Designing a minibinder for a hydrogenase maturation protease

The target is a hydrogenase maturation protease from Chloroflexota, possibly one domain of the full protein.

Target sequence: MEASRNDSASPLNITSADWQNLPRTLIVGYGNPDRQDDGVAWQVLHTIAQRFQIPISSDTDLGIFPEGNQLDFWFNLQLMPEMAPDMVEYERICFIDAHTGAIPQQIRIEPIQSKFQNSPLTHHLTPETIVSMLEHLYQHTPQAILVSIRGYQFRFERSLSPETYILSQQAAERIISWILSGQIEE

The binder is a helical protein of 69 residues.

Starting sequence: MDEEEIKKIVREILEEVKDEVSSDELYEVALIIGKLLYYLSENGIISSDEFMELLEYVVDVAFEIIRKR

Predicted starting complex, target first:
Amino acid sequence: MEASRNDSASPLNITSADWQNLPRTLIVGYGNPDRQDDGVAWQVLHTIAQRFQIPISSDTDLGIFPEGNQLDFWFNLQLMPEMAPDMVEYERICFIDAHTGAIPQQIRIEPIQSKFQNSPLTHHLTPETIVSMLEHLYQHTPQAILVSIRGYQFRFERSLSPETYILSQQAAERIISWILSGQIEE
Amino acid sequence: MDEEEIKKIVREILEEVKDEVSSDELYEVALIIGKLLYYLSENGIISSDEFMELLEYVVDVAFEIIRKR
């Protein structure tokens, strides 16, 4: 099944031998795929999975896939506290979301620092909060990064704007490099 | 409309300019082409599926050129 996705002219597909000995890594995307560029994280997951020749479902509600590998993927509309117990299994976690221009970079990649969080509940759970939950409730401290990708259009439609699609591919390449090397590259 | 013929033209354009532009400029060329494709889709000239397939091709070719540098 995995080989059926190699008809594209992608000369740098990554084989299982290249990544099976790396630290267990989870790529977590969140956002709304029905709101155009707010779905960019889903596109990034698809792009990475294709490069690693990992089958990917069109159904965003399947939980972790392919489950039990050194590289797994998880997509949700938003981060939820019930995701934390399953994240304990991973040494490294990459969170991916969209931003609307509040960040000056079109793609910002930053380490998530586990800091004491004593704030009241927010409207949405953040990657920093879920990492804090892993540390304090599950005694688990993964290497975690956040990748924030600029969205430009947020209409009720599933296709990305050309700008955000290009950014999604650039972000995917940087995340792949991080998966393989452990380093955030410019 | 012949999608494969459009892909050939896209590759020709990107290959023609590749030695005259930086990688950032090549992404700008790809973006201009992508915006054209988006407007063709918005006006019903190509389908949404055709738009995504062609946009993917434009970006794949641009990445291919950049990786060879």

The site centres on the target helix bearing Pro162, Glu163, Tyr165 and Ile166, and on the loop before it, which includes Arg155, Glu157 and Ser159. The binder faces it with its second and third helices. All structures and binding outcomes here are computed; none comes from an experiment. Each variant is built on, and compared with, the best design so far, called the reference.

What happens with phenylalanine in place of Leu55, on the binder's third helix?

Result: The replacement is expected to hurt. Leucine rests against the target's Pro162 and Tyr165, whereas the variant cannot be placed reliably on the target. A rigid ring may be too bulky for this space.

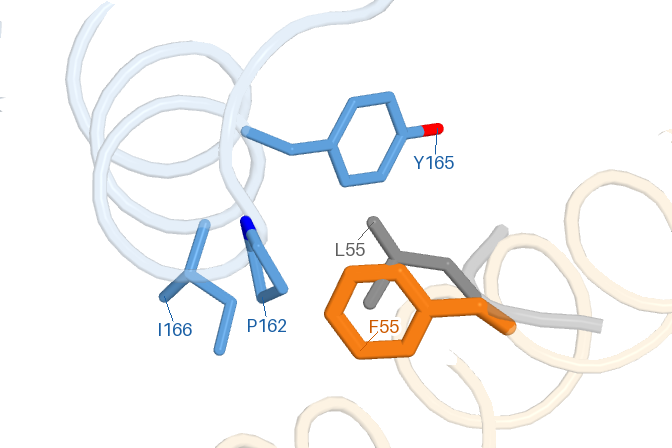
Phenylalanine in place of Leu55, with the old side chain gray, the new one orange, and the target's Pro162, Tyr165 and Ile166 blue. Only one of the repeated predictions is pictured each time, with dashes for its possible hydrogen bonds; some don't hold up in repeat predictions, and the text doesn't count them.

What about threonine in place of the neighbouring Glu56?

Result: This is predicted to be neutral, so glutamate stays. Glutamate lies against the target's Tyr165, and threonine hydrogen-bonds to it instead, apparently an even trade.

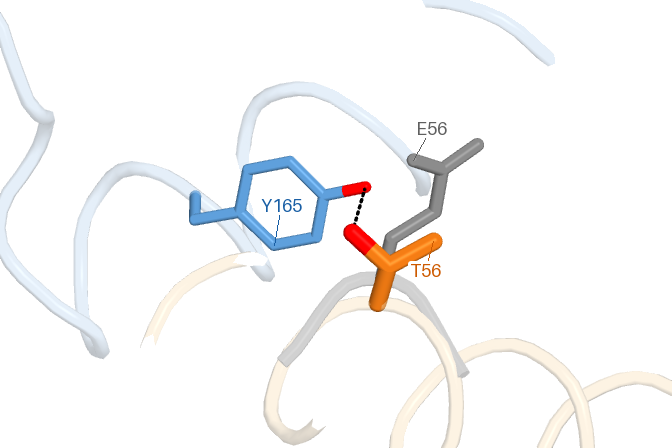
Threonine in place of Glu56, beside the target's Tyr165.

How does glutamine fare in place of Arg67, near the binder's C-terminus?

Result: Little change is expected, and arginine is kept. Arginine touches the target's Leu12 and forms a salt bridge with Glu173, but sits near the target's positive Arg51. Glutamine only grazes Leu12, and the binder's Phe63 loses touch with the target's Gln169. Removing an attraction and a repulsion together may cancel out.

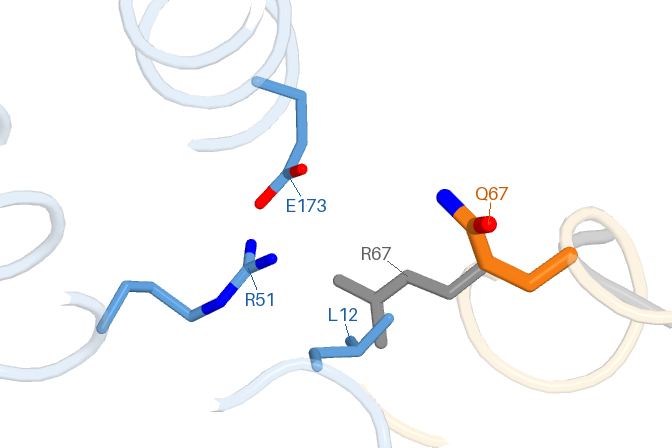
Glutamine in place of Arg67, with the target's Leu12, Arg51 and Glu173.

What does alanine in place of Leu55 do?

Result: It is predicted to be strongly deleterious. The binder no longer has a dependable modelled position. A lone methyl group probably cannot cover the target's Pro162 and Tyr165 as leucine does.

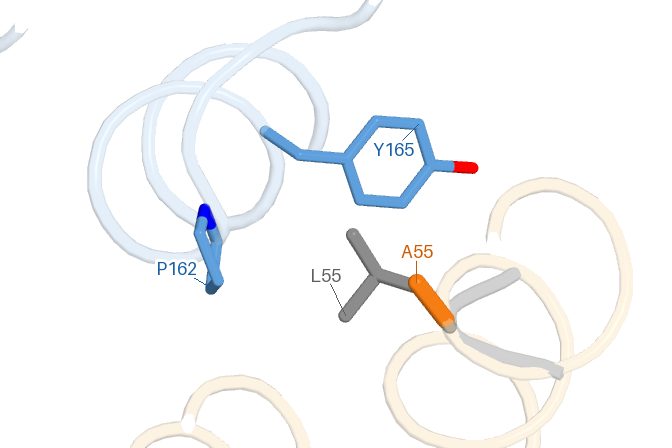
Alanine in place of Leu55, laid onto the reference pose, with the target's Pro162 and Tyr165.

What follows from aspartate in place of Glu42, on the second helix, together with asparagine in place of Met52, on the third?

Result: The pair is expected to help, and this variant becomes the reference. The shorter aspartate keeps the salt bridge to the target's Arg155 without glutamate's closeness to the negative Glu157. Asparagine hydrogen-bonds to the target's Ser159, which methionine merely touched. The binder's Ser48 and Phe51 also engage Ser159, and its Tyr38 gains a hydrogen bond to the target's Gln36. Short polar groups seem to suit this loop, though neither replacement can be credited alone.

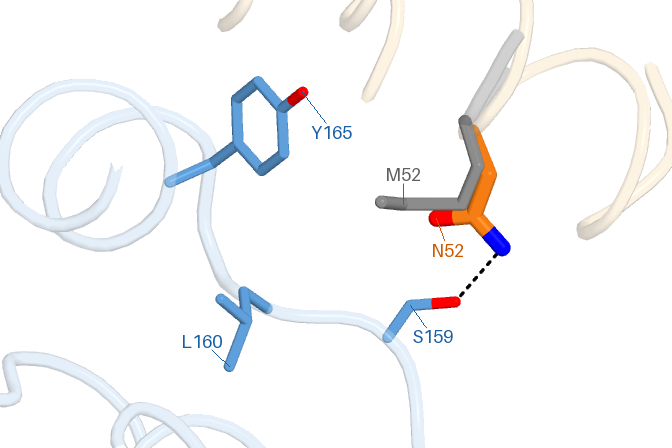
Asparagine in place of Met52, with the target's Ser159, Leu160 and Tyr165.

And tyrosine in place of Ala30 with methionine in place of Lys35, both on the second helix?

Result: Together they are expected to hurt badly. In the reference, Ala30 brushes the target's Ile166 and Lys35 forms a salt bridge with its Glu163. The variant's placement is uncertain. Crowding by the new ring, loss of the charge pair, or both could be responsible.

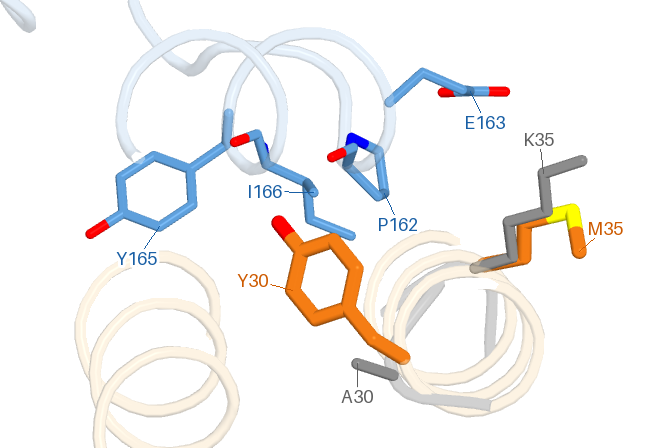
Tyrosine in place of Ala30 and methionine in place of Lys35, laid onto the reference pose, with the target's Pro162, Glu163, Tyr165 and Ile166.

How does valine do in place of Leu55?

Result: A strongly deleterious effect is predicted, with no trustworthy arrangement of the complex. Valine is hydrophobic but shorter than leucine and less at home in a helix. The target's Pro162 and Tyr165 seem to need a particular reach and shape.

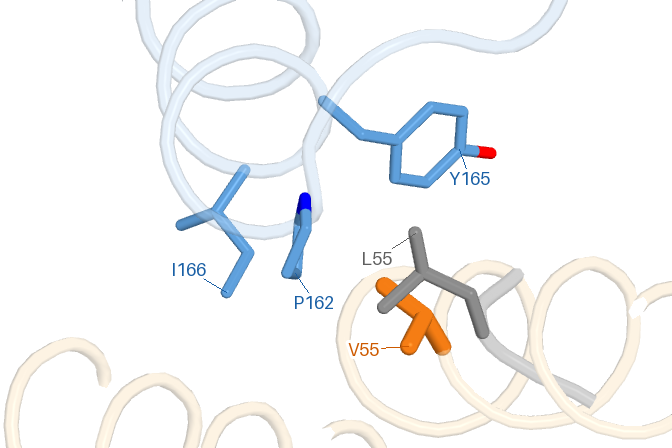
Valine in place of Leu55, with the target's Pro162, Tyr165 and Ile166.

What comes of glutamine in place of Asp60, on the third helix?

Result: The prediction is neutral, and the reference stands. Neither side chain makes lasting contact with the target, which probably explains why the charge matters little.

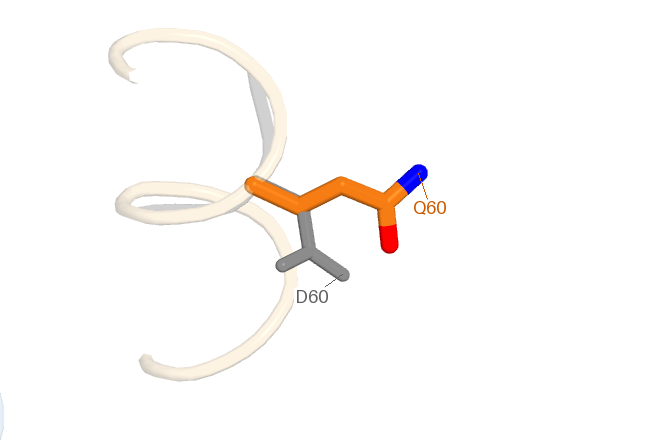
Glutamine in place of Asp60, with no target residue near enough to be drawn.

What about lysine in place of Ser41, on the second helix?

Result: Lysine is predicted to be beneficial and is carried forward. Serine has no lasting contact, while the long, positive side chain reaches the target's Glu157 and forms a salt bridge. That gain seems to outweigh its nearness to the target's Arg155 and the loss of the hydrogen bond from the binder's Ser48 to Ser159.

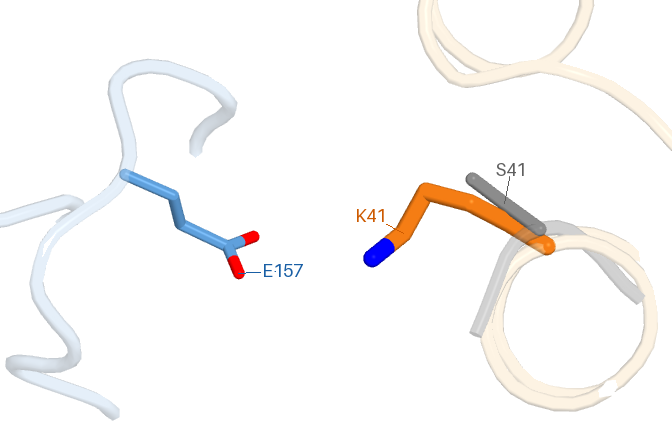
Lysine in place of Ser41, beside the target's Glu157.

What is the effect of asparagine in place of Phe63, late in the third helix?

Result: This one is expected to hurt. The ring lies across the target's Gln169, Gln170 and Glu173, whereas asparagine keeps no steady hold, and the binder's Tyr27 also leaves Gln170. Polar target residues have carbon stems, which a broad ring probably covers better than a small amide can.

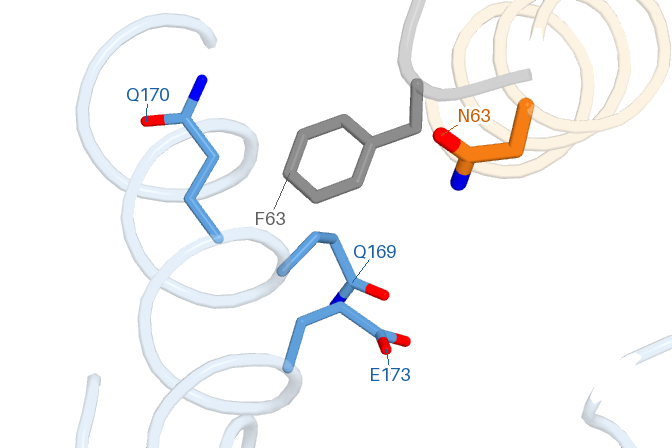
Asparagine in place of Phe63, with the target's Gln169, Gln170 and Glu173.

What happens with tyrosine in place of Phe51, on the same helix?

Result: The replacement is expected to help, giving a new reference. Phenylalanine touches the target's Ser159 and Pro162. Tyrosine keeps the Ser159 contact and exchanges the other for a hydrogen bond to the backbone of the target's Leu160. Loops often leave backbone groups free, and the added hydroxyl appears well placed to meet one.

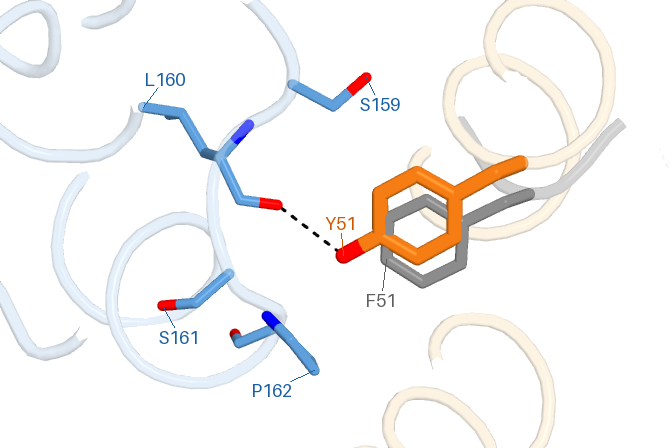
Tyrosine in place of Phe51, with the target's Ser159, Leu160, Ser161 and Pro162.

How does leucine in place of Tyr38, on the second helix, combine with glutamate in place of Leu55?

Result: The combination is predicted to be highly deleterious, and where the binder sits becomes unclear. Tyr38 hydrogen-bonds to the target's Gln36 and Arg155 and touches Pro162, but leucine's side chain cannot make such bonds. Glutamate brings a charge to the nonpolar contact with the target's Pro162 and Tyr165. Either could account for the loss.

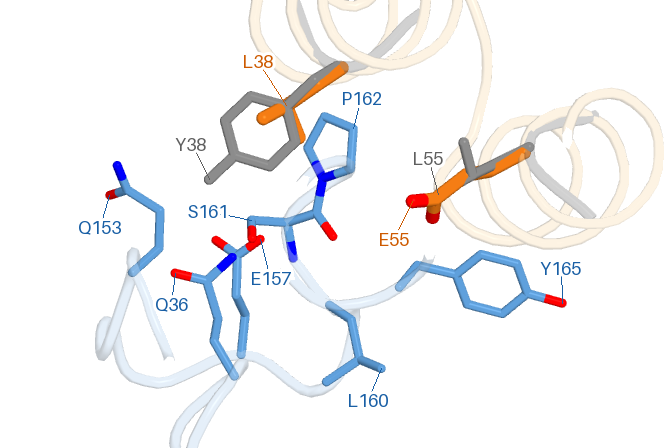
Leucine in place of Tyr38 and glutamate in place of Leu55, laid onto the reference pose, with target residues including Gln36, Pro162 and Tyr165.

And lysine in place of Leu55?

Result: It is expected to hurt greatly. Lysine still lies against the target's Tyr165 but gives up Pro162. An unbranched chain with a charged tip seems a poor substitute for leucine's compact nonpolar shape.

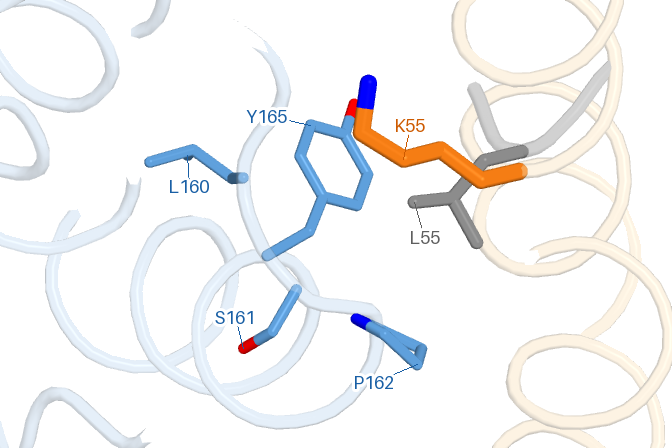
Lysine in place of Leu55, with the target's Leu160, Ser161, Pro162 and Tyr165.

What does valine do in place of Ser48, early in the third helix?

Result: Valine is predicted to be beneficial and joins the reference. Serine only skims the target's Ser159, while valine settles against Glu157. The binder's Lys41 now nestles against Glu157 too, its Tyr38 reaches the target's Ser161, and its Asn52 moves its hydrogen bond from Ser159 to the backbone of Arg158. A small nonpolar group may seat the whole loop more snugly.

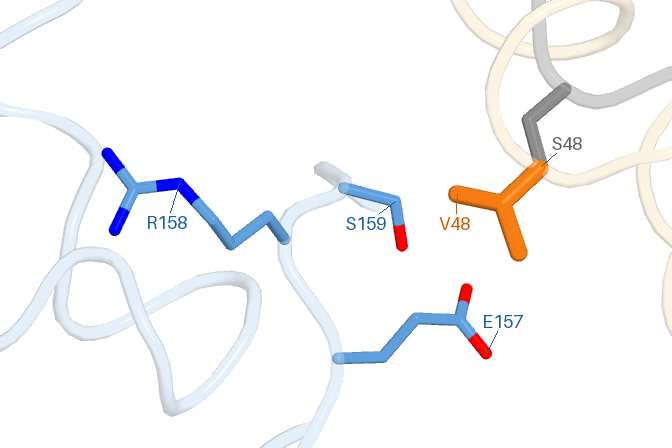
Valine in place of Ser48, with the target's Glu157, Arg158 and Ser159.

What follows from phenylalanine in place of Tyr51, along with tyrosine in place of Arg67?

Result: These are expected to hurt substantially. Phenylalanine returns to the target's Pro162 and forfeits the bond to Leu160. Arg67 by now touches the target's Pro11, near Arg51, and tyrosine contacts Pro11 and Glu173. The binder shifts: its Asn52 regains the bond to Ser159, but Lys41 and Val48 no longer press against the target's Glu157, nor Tyr38 against Ser161. The missing hydroxyl likely contributes, given the earlier comparison at position 51, but the new ring at 67 may share the blame.

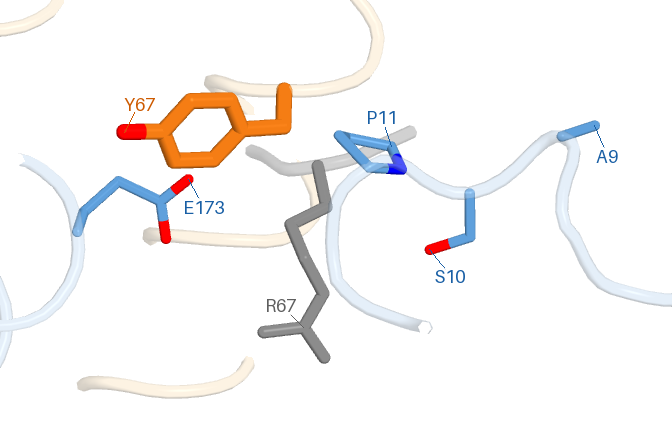
Tyrosine in place of Arg67, with the target's Ala9, Ser10, Pro11 and Glu173.

What about alanine in place of Leu31, on the second helix, with leucine in place of Val48?

Result: The pair is predicted to be deleterious. Leu31 covers the target's Pro162, Glu163 and Ile166, whereas alanine just grazes Pro162 and Ile166. Leucine at 48 still meets the target's Glu157, but the binder's Tyr38 and Asn52 lose their close fit against Ser161 and Ser159, respectively. A gap at 31 or extra bulk at 48 could explain it.

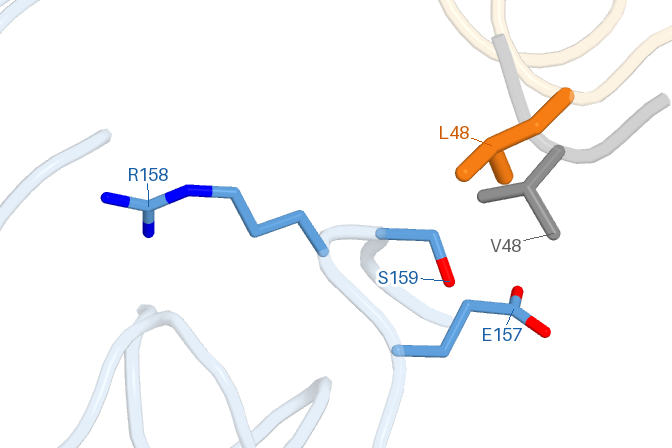
Leucine in place of Val48, with the target's Glu157, Arg158 and Ser159.

The best design overall carries Lys41, Asp42, Val48, Tyr51 and Asn52. It is predicted to bind far better than the starting design, and its interface is modelled with confidence.

Final sequence: MDEEEIKKIVREILEEVKDEVSSDELYEVALIIGKLLYYLKDNGIISVDEYNELLEYVVDVAFEIIRKR

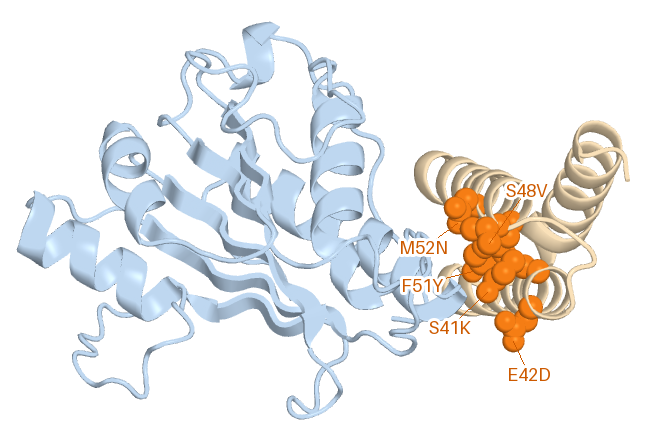
The final complex, with the target pale blue, the binder pale orange, and side chains that differ from the start as orange spheres.

What, then, does this target want? Along its helix, the predictions favor nonpolar cover: leucine at binder position 55 against Pro162 and Tyr165, and a broad ring at 63 over Gln169, Gln170 and Glu173. They also favor keeping the binder's Leu31, Lys35 and Tyr38, although each was replaced only as part of a pair.

Along the target's loop, they favor lysine at binder position 41 for Glu157, valine at 48 against the same residue, and tyrosine at 51 for the Leu160 backbone. Aspartate at 42, facing Arg155, and asparagine at 52, facing Arg158 and Ser159, are favored together. Binder positions 56, 60 and 67 tolerate the polar replacements tried. The predictions argue against a small polar side chain at 63 and, above all, against a smaller, aromatic or charged one at 55.